# Nanobody variants against a DUF86 domain-containing protein

Target, a DUF86 domain-containing protein from Cyanophyceae: MSLNRDYASVLDIDKAISHIIEYVEGYDRASFFQDSKTQSAVIYQIAIIGEATKRLSQEYRTKYPEIAWSLMAGMRDKLVHDYDNLDLERIWMTVSQAIPDLSNKLKPLLDEINQSWYIPE

Starting nanobody, numbered sequentially along the chain: QWQLVESGGGLVQAGGSLRLSCTASGFTKRIVGMGWYRQTAGNEREWVALINGAGSTQYADSVKGRFTISRDNAKNTVYLQMNSLKPEDTAVYYCTAYTLTNSGDVIEYWGQGTPVTVSS

The predicted pose of the binder on its target:
């Protein structure tokens, strides 16, 4: 597996995390539950995180065992029921707690990516 | 959709200074590095400087100690401070940026260039 492919996936995950944090800035549980547009935007970003995580090599995942890669890969499916019902309580816990925690845990990965770039030649 | 817009070029006397700017916009993938190349008349493009996402810099031997590359993340802009300019620094200066595809391939982007003339 190309190491650059793993890096591209991590960069996509970080971008989606940043979008979620921005979308819910200033919200509490009550205001989030009342805003179906923001709920939909967050779920879309969570789906991106899941798809980007599926692209990661197993080798890369084992390098960072403190990150719950399997949970990230299936994140959207656990928040949207078979009948298109949203688990709003679980979504809120995800965006208010799990996403900020994941953002902090990704910092070493982002540092590695940023430091590895050099002139092709 | 994407753009790299250079500015700050012009005419300057030998020993003088110029500051080039390059602003990136419209990129859908994260830029992992930015840099500068230059091209003199009748010659191939020559690498000048690079700054990566961590802020680490690299320079061509011909410009070390005279040129400084820096970045302003708030403006999504990279700069090239050119001091102690010599006539041989006369060139069109091109901004470059680099992204990764989902498959990990490096894509290189080029601005249109800003001319710099150093007179003796």
């Amino acid at each position: 597996m190309s190491l650059n492919r793993d890096y591209a996936s991590v960069l996509d995950i970080d971008k989606a995390i940043s979008h979620i944090i921005e979308y819910v800035e200033g919200y509490d549980r009550a205001s989030f539950f009342q805003d179906s547009k923001t709920q939909s935007a967050v779920i879309y970003q969570i789906a991106i995180i899941g798809e980007a995580t599926k692209r990661l090599s197993q080798e890369y995942r084992t390098k960072y065992p403190e990150i719950a890669w399997s949970l990230m890969a299936g994140m959207r499916d656990k928040l949207v029921h078979d009948y298109d019902n949203l688990d709003l309580e679980r979504i809120w816990m995800t965006v208010s707690q799990a996403i900020p925690d994941l953002s902090n845990k990704l910092k070493p990965l982002l540092d590695e990516i940023n430091q590895s770039w050099y002139i092709p030649e | 959709q994407w753009q790299l817009v250079e500015s700050g070029g012009g005419l300057v006397q030998a020993g003088g200074s110029l500051r080039l700017s390059c602003t990136a916009s419209g990129f859908t993938k994260r830029i992992v590095g930015m840099g500068w190349y230059r091209q003199t008349a009748g010659n191939e493009r020559e690498w000048v400087a690079l700054i990566n996402g961590a802020g680490s810099t690299q320079y061509a031997d011909s410009v070390k100690g005279r040129f400084t590359i820096s970045r302003d993340n708030a403006k999504n802009t990279v700069y090239l401070q050119m001091n102690s300019l010599k006539p041989e620094d006369t060139a069109v200066y091109y901004c470059t940026a680099y992204t990764l595809t989902n498959s990990g391939d490096v894509i290189e982007y080029w601005g249109q260039g800003t001319p710099v003339t150093v007179s003796s």

All structures and effects on binding described here were computed, and none was measured.

1. T101Q/N102R, in CDR3, was predicted to stabilize the complex and replaced the starting design as the reference. Like the asparagine before it, R102 lay against target R55, but it added a backbone hydrogen bond there and a salt bridge to target D12. These may have outweighed the cost of bringing like charges together. Position 101 only grazed target A8 in either form, though the replacements were not tested separately.

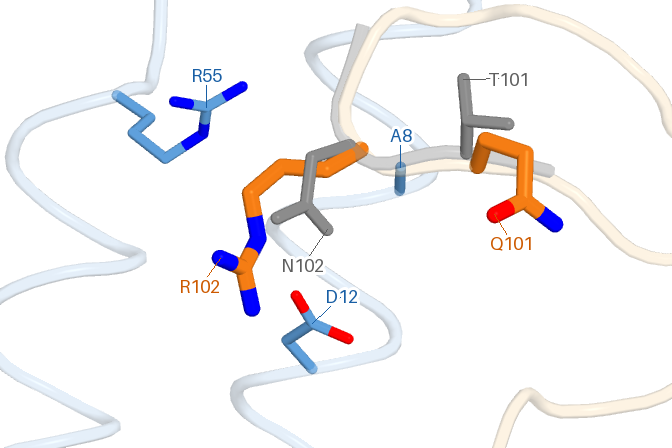
N102R and T101Q, with old side chains gray, new ones orange, and target A8, D12 and R55 blue. Here and below, any dashes link polar atoms that lie close in one sampled model; only those that persist from model to model count as bonds in the text.

2. V32L/G104Y was predicted to be strongly deleterious and was dropped. In the reference, V32 in CDR1 rested on target W117, and the backbone of G104 in CDR3 hydrogen-bonded to target N4. The variant could not be placed reliably, so crowding by either larger side chain is only a possible explanation.

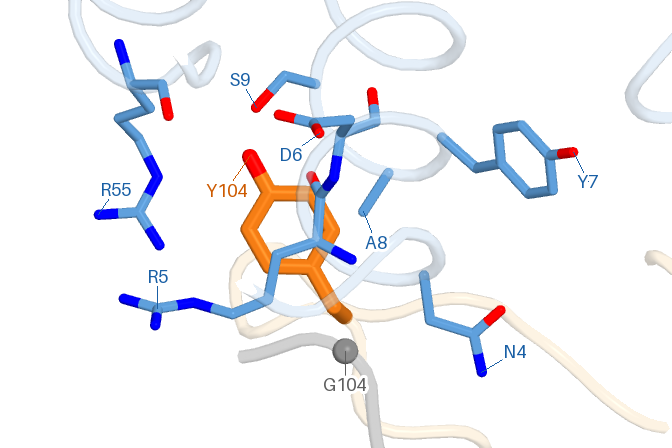
G104Y laid onto the reference pose, near target N4 to S9 and R55.

3. Q58F, in CDR2, was predicted to destabilize the complex, so the glutamine stayed. It had only brushed target Y118 and I119. An aromatic ring might seem suited to such neighbors, but no dependable binding geometry emerged, and the contacts did not explain the loss.

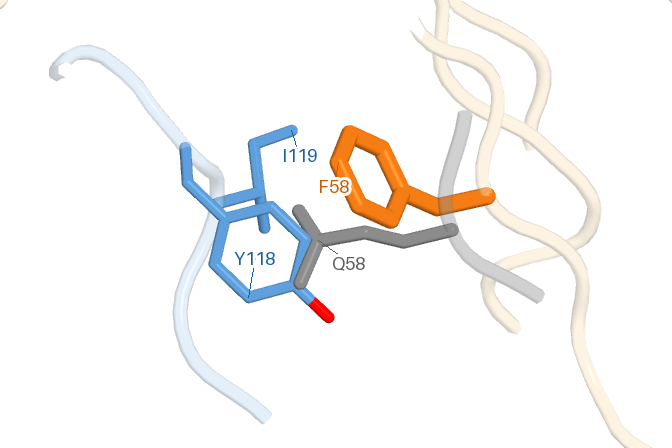
Q58F beside target Y118 and I119.

4. For R30I/N52D/R102K, a large destabilization was predicted, and the reference stood. R30 in CDR1 had touched target L11 and paired with D14, N52 in CDR2 had hydrogen-bonded to the target backbone at N114 and W117, and R102 had paired with target D12. The new arrangement was uncertain. Isoleucine cannot form a salt bridge and aspartate lacks asparagine's hydrogen-bond donor, so either could have contributed.

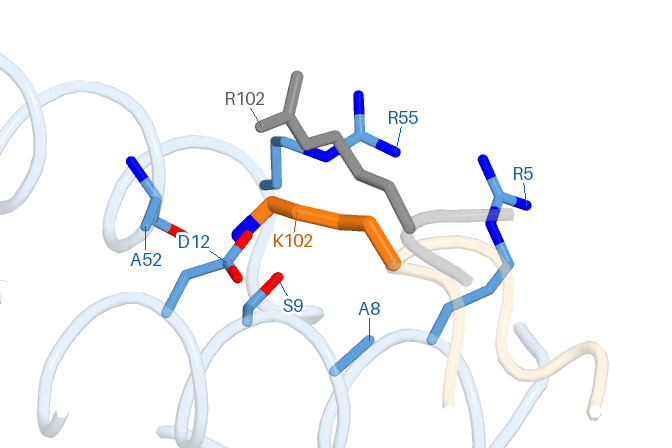
R102K superimposed on the reference pose, with target residues including A8, D12 and R55.

5. V32I/D105R/V106L was predicted to be beneficial and became the reference. Positions 32 and 106 had both contacted target W117; now I32 met target Y118, and L106 in CDR3 met Y118 and P120. Binder L50, S56 and Q58 gathered around W117, while Y98 left it and N52 lost its bonds to target N114 and W117. Position 105 made no lasting contact before or after. Better hydrophobic packing on the target's C-terminal loop is a plausible cause, though no single replacement can be credited.

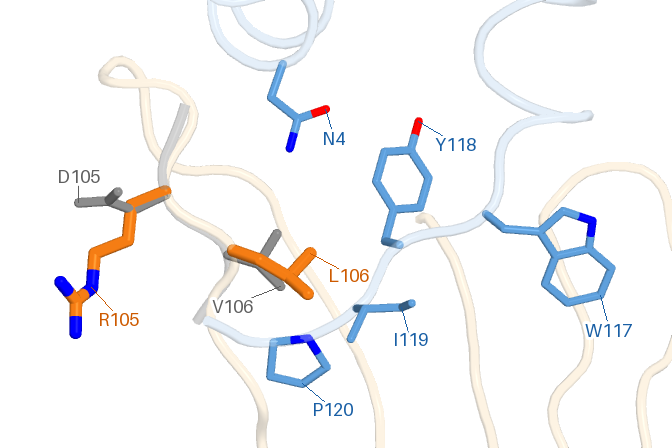
V106L and D105R with target N4 and W117 to P120.

6. I32D was predicted to destabilize the complex severely and was rejected. The isoleucine had sat against the ring of target Y118, whereas the variant had no well-defined placement. A carboxylate is costly to strip of water and probably suited this nonpolar contact poorly.

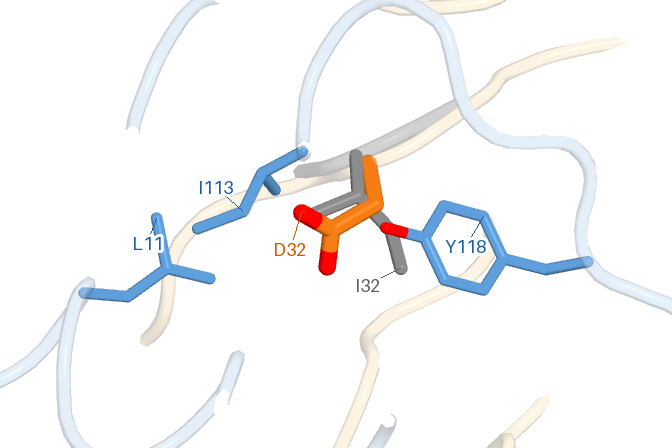
I32D laid onto the reference pose, among target L11, I113 and Y118.

7. L50S/G53A/A54P, all in CDR2, had a strongly deleterious predicted effect and was not kept. L50 had leaned on target W117, the backbones of G53 and A54 had bonded to that of target N114, and A54 had fitted against N114 and Q115. No reliable complex was modelled. Proline lacks an amide hydrogen, alanine restricts a backbone more than glycine, and serine offers little nonpolar surface, so any of them could have disturbed this loop.

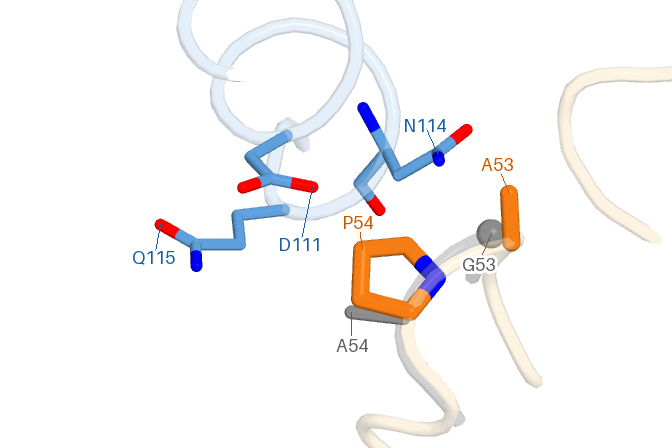
A54P and G53A overlaid on the reference pose, near target D111, N114 and Q115.

8. N52H was predicted to be deleterious, leaving the reference unchanged. The histidine kept contact with target W117 but hydrogen-bonded to the backbone of N114 instead of Q115. The binder shifted: I32 traded target Y118 for L11 and W117, framework W47 reached target I119, and G53 and A54 lost their backbone bonds to N114. The bulkier ring may have pushed CDR2 out of its close fit.

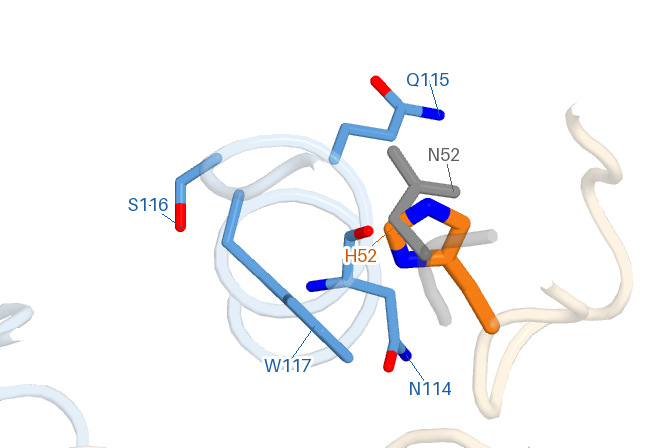
N52H with target N114, Q115, S116 and W117.

9. Q101T, a return to the starting residue, was predicted to destabilize the complex greatly and was set aside. Both side chains merely skimmed target A8, but binder L100 lost contact with target N4, and binder E108 with target P120. CDR3 may have settled differently, although the local contacts did not account for so large an effect.

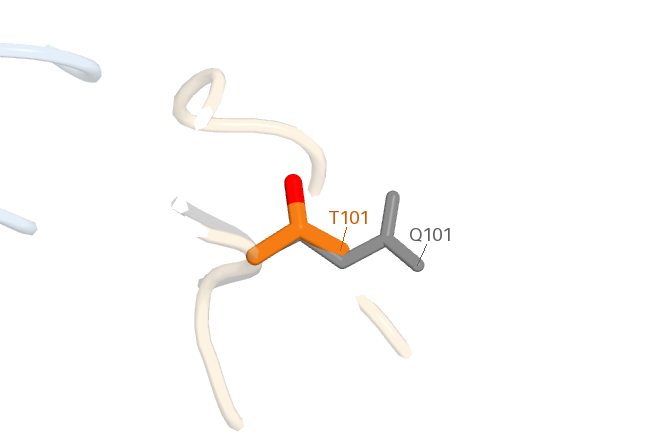
Q101T, with no target residue near enough to be drawn.

10. T57E/Y98A/R102Q was predicted to be highly deleterious and was discarded. Y98 in CDR3 had rested on target P120, whereas alanine scarcely reached Y118. Q102 still lay against target R55, and position 57 in CDR2 stayed at the fringe of W117. Binder V106L had earlier brought a contact with P120, which was now lost too. New contacts from framework Y37 to P120 and from G104 to target N4 apparently did not compensate.

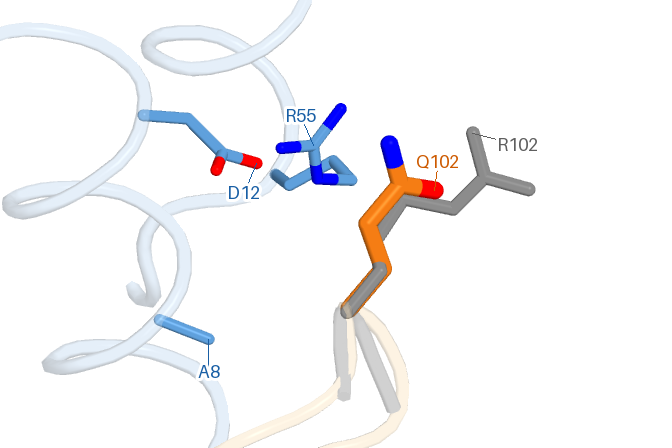
R102Q near target A8, D12 and R55.

11. With T28W/N52F, the predicted complex was much less stable, and the reference was retained. T28 in CDR1 had hydrogen-bonded through its backbone to target K15, while N52 had bonded to the backbone of target Q115 and touched W117. The variant's position was unresolved. Phenylalanine cannot supply that side-chain hydrogen bond, but the tryptophan may also have mattered.

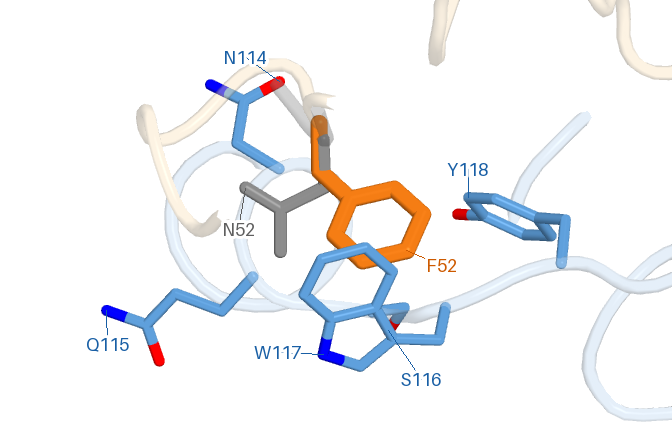
N52F laid onto the reference pose, beside target N114 to Y118.

12. I32W/A54H/E108V was predicted to destabilize the complex markedly and went no further. I32 had contacted target Y118, A54 had nestled against target N114 and Q115, and E108 in CDR3 had touched target P120. No trustworthy arrangement was found, perhaps because large rings at 32 and 54 did not fit.

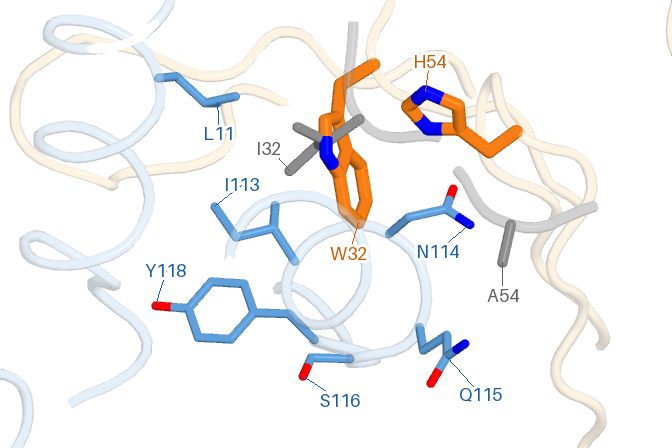
A54H and I32W with target L11, I113 to S116 and Y118.

13. R30K/L100W/G104A was predicted to be strongly deleterious and was not adopted. R30 had engaged target L11 and D14, L100 in CDR3 had sat among target N4, A8 and Y118, and G104 had lightly touched target N4 and R5. The new contacts could not be assigned. Tryptophan may have overfilled the space between the target's helix and loop, or lysine may have reached D14 less well.

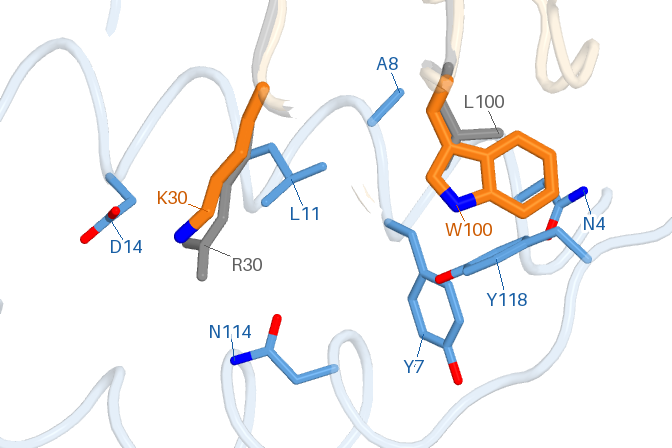
L100W and R30K overlaid on the reference pose, with target residues including N4, A8, L11, D14 and Y118.

14. T28Y/Q101T/L106V was predicted to stabilize the complex and was carried forward as the reference. Each position kept its target partners: K15 through the backbone of 28, A8 marginally at 101, and Y118 and P120 at 106. Binder G104 regained its backbone bond to target N4, but the contacts otherwise explained little. Since Q101T alone had fared badly, its effect apparently depended on, or was outweighed by, the accompanying replacements.

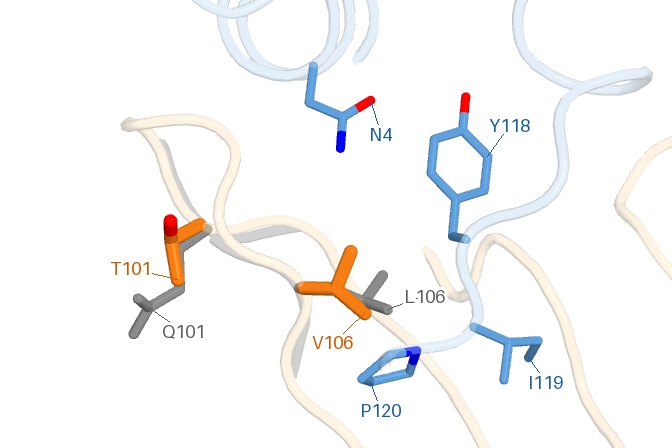
L106V and Q101T with target N4, Y118, I119 and P120.

15. I32W/N52Q/L100Y carried a large predicted penalty, so the reference held. The binder adopted a different pose. Position 32 left target Y118 for Y7, A8, L11 and I113, and position 52 left target Q115 and W117 for S2, L3 and N4. Y100 bonded to the backbone of target N4 and touched R5 and A8, without the leucine's contacts to Y7 and Y118. The new interactions seemingly could not replace those with the C-terminal loop.

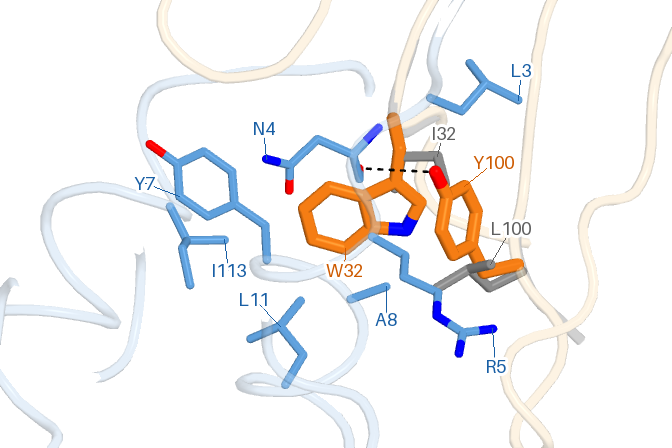
L100Y and I32W, with the old binder laid onto the new pose, near target residues including N4, Y7, A8, L11 and I113.

16. Y98L was predicted to be beneficial and became the reference. The leucine preserved the tyrosine's contact with target P120 and added Y118, while binder V106 extended to target I119. Binder L50 and S56 lost target W117, and G104 lost its bond to target N4. A branched, medium-sized side chain probably fitted this loop better than tyrosine while keeping the reach that alanine lacked.

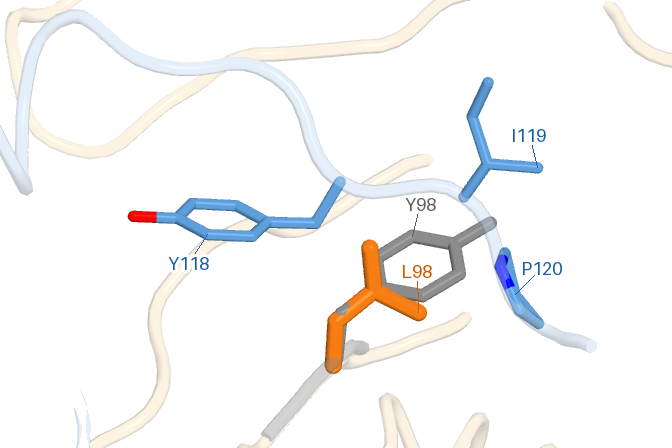
Y98L beside target Y118, I119 and P120.

The best design was variant 16, which carried T28Y/V32I/Y98L/N102R/D105R and was predicted to form a far more stable complex than the starting nanobody.

Final sequence: QWQLVESGGGLVQAGGSLRLSCTASGFYKRIIGMGWYRQTAGNEREWVALINGAGSTQYADSVKGRFTISRDNAKNTVYLQMNSLKPEDTAVYYCTALTLTRSGRVIEYWGQGTPVTVSS

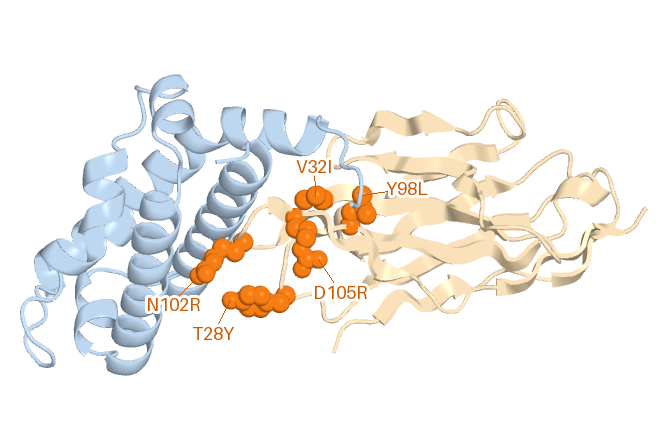
The whole final complex, with the target pale blue, the binder pale orange, and side chains that differ from the start as orange spheres.

Overall, the predictions favored medium-sized aliphatic side chains around target Y118, supplied by binder I32, L98, L100 and V106. L98, V106 and E108 covered target P120, while L100 also reached the N-terminal helix. In CDR2 they favored a compact loop, with G53 and A54 bonding to the backbone of target N114, asparagine at 52 bonding to that of Q115, and glutamine at 58 against W117. Basic K29 and R30 paired with target D12 and D14, and the backbone at 28 held target K15. R102 lay against target R55, although its salt bridge to D12 did not persist.

Single replacements argued against aspartate at 32, histidine at 52 and phenylalanine at 58, and threonine at 101 fared badly in one setting but was kept in another. Less certainly, because they appeared only in combinations, the predictions disfavored large rings at 32, 54, 100 and 104, proline at 54, alanine at 98 and loss of arginine at 30.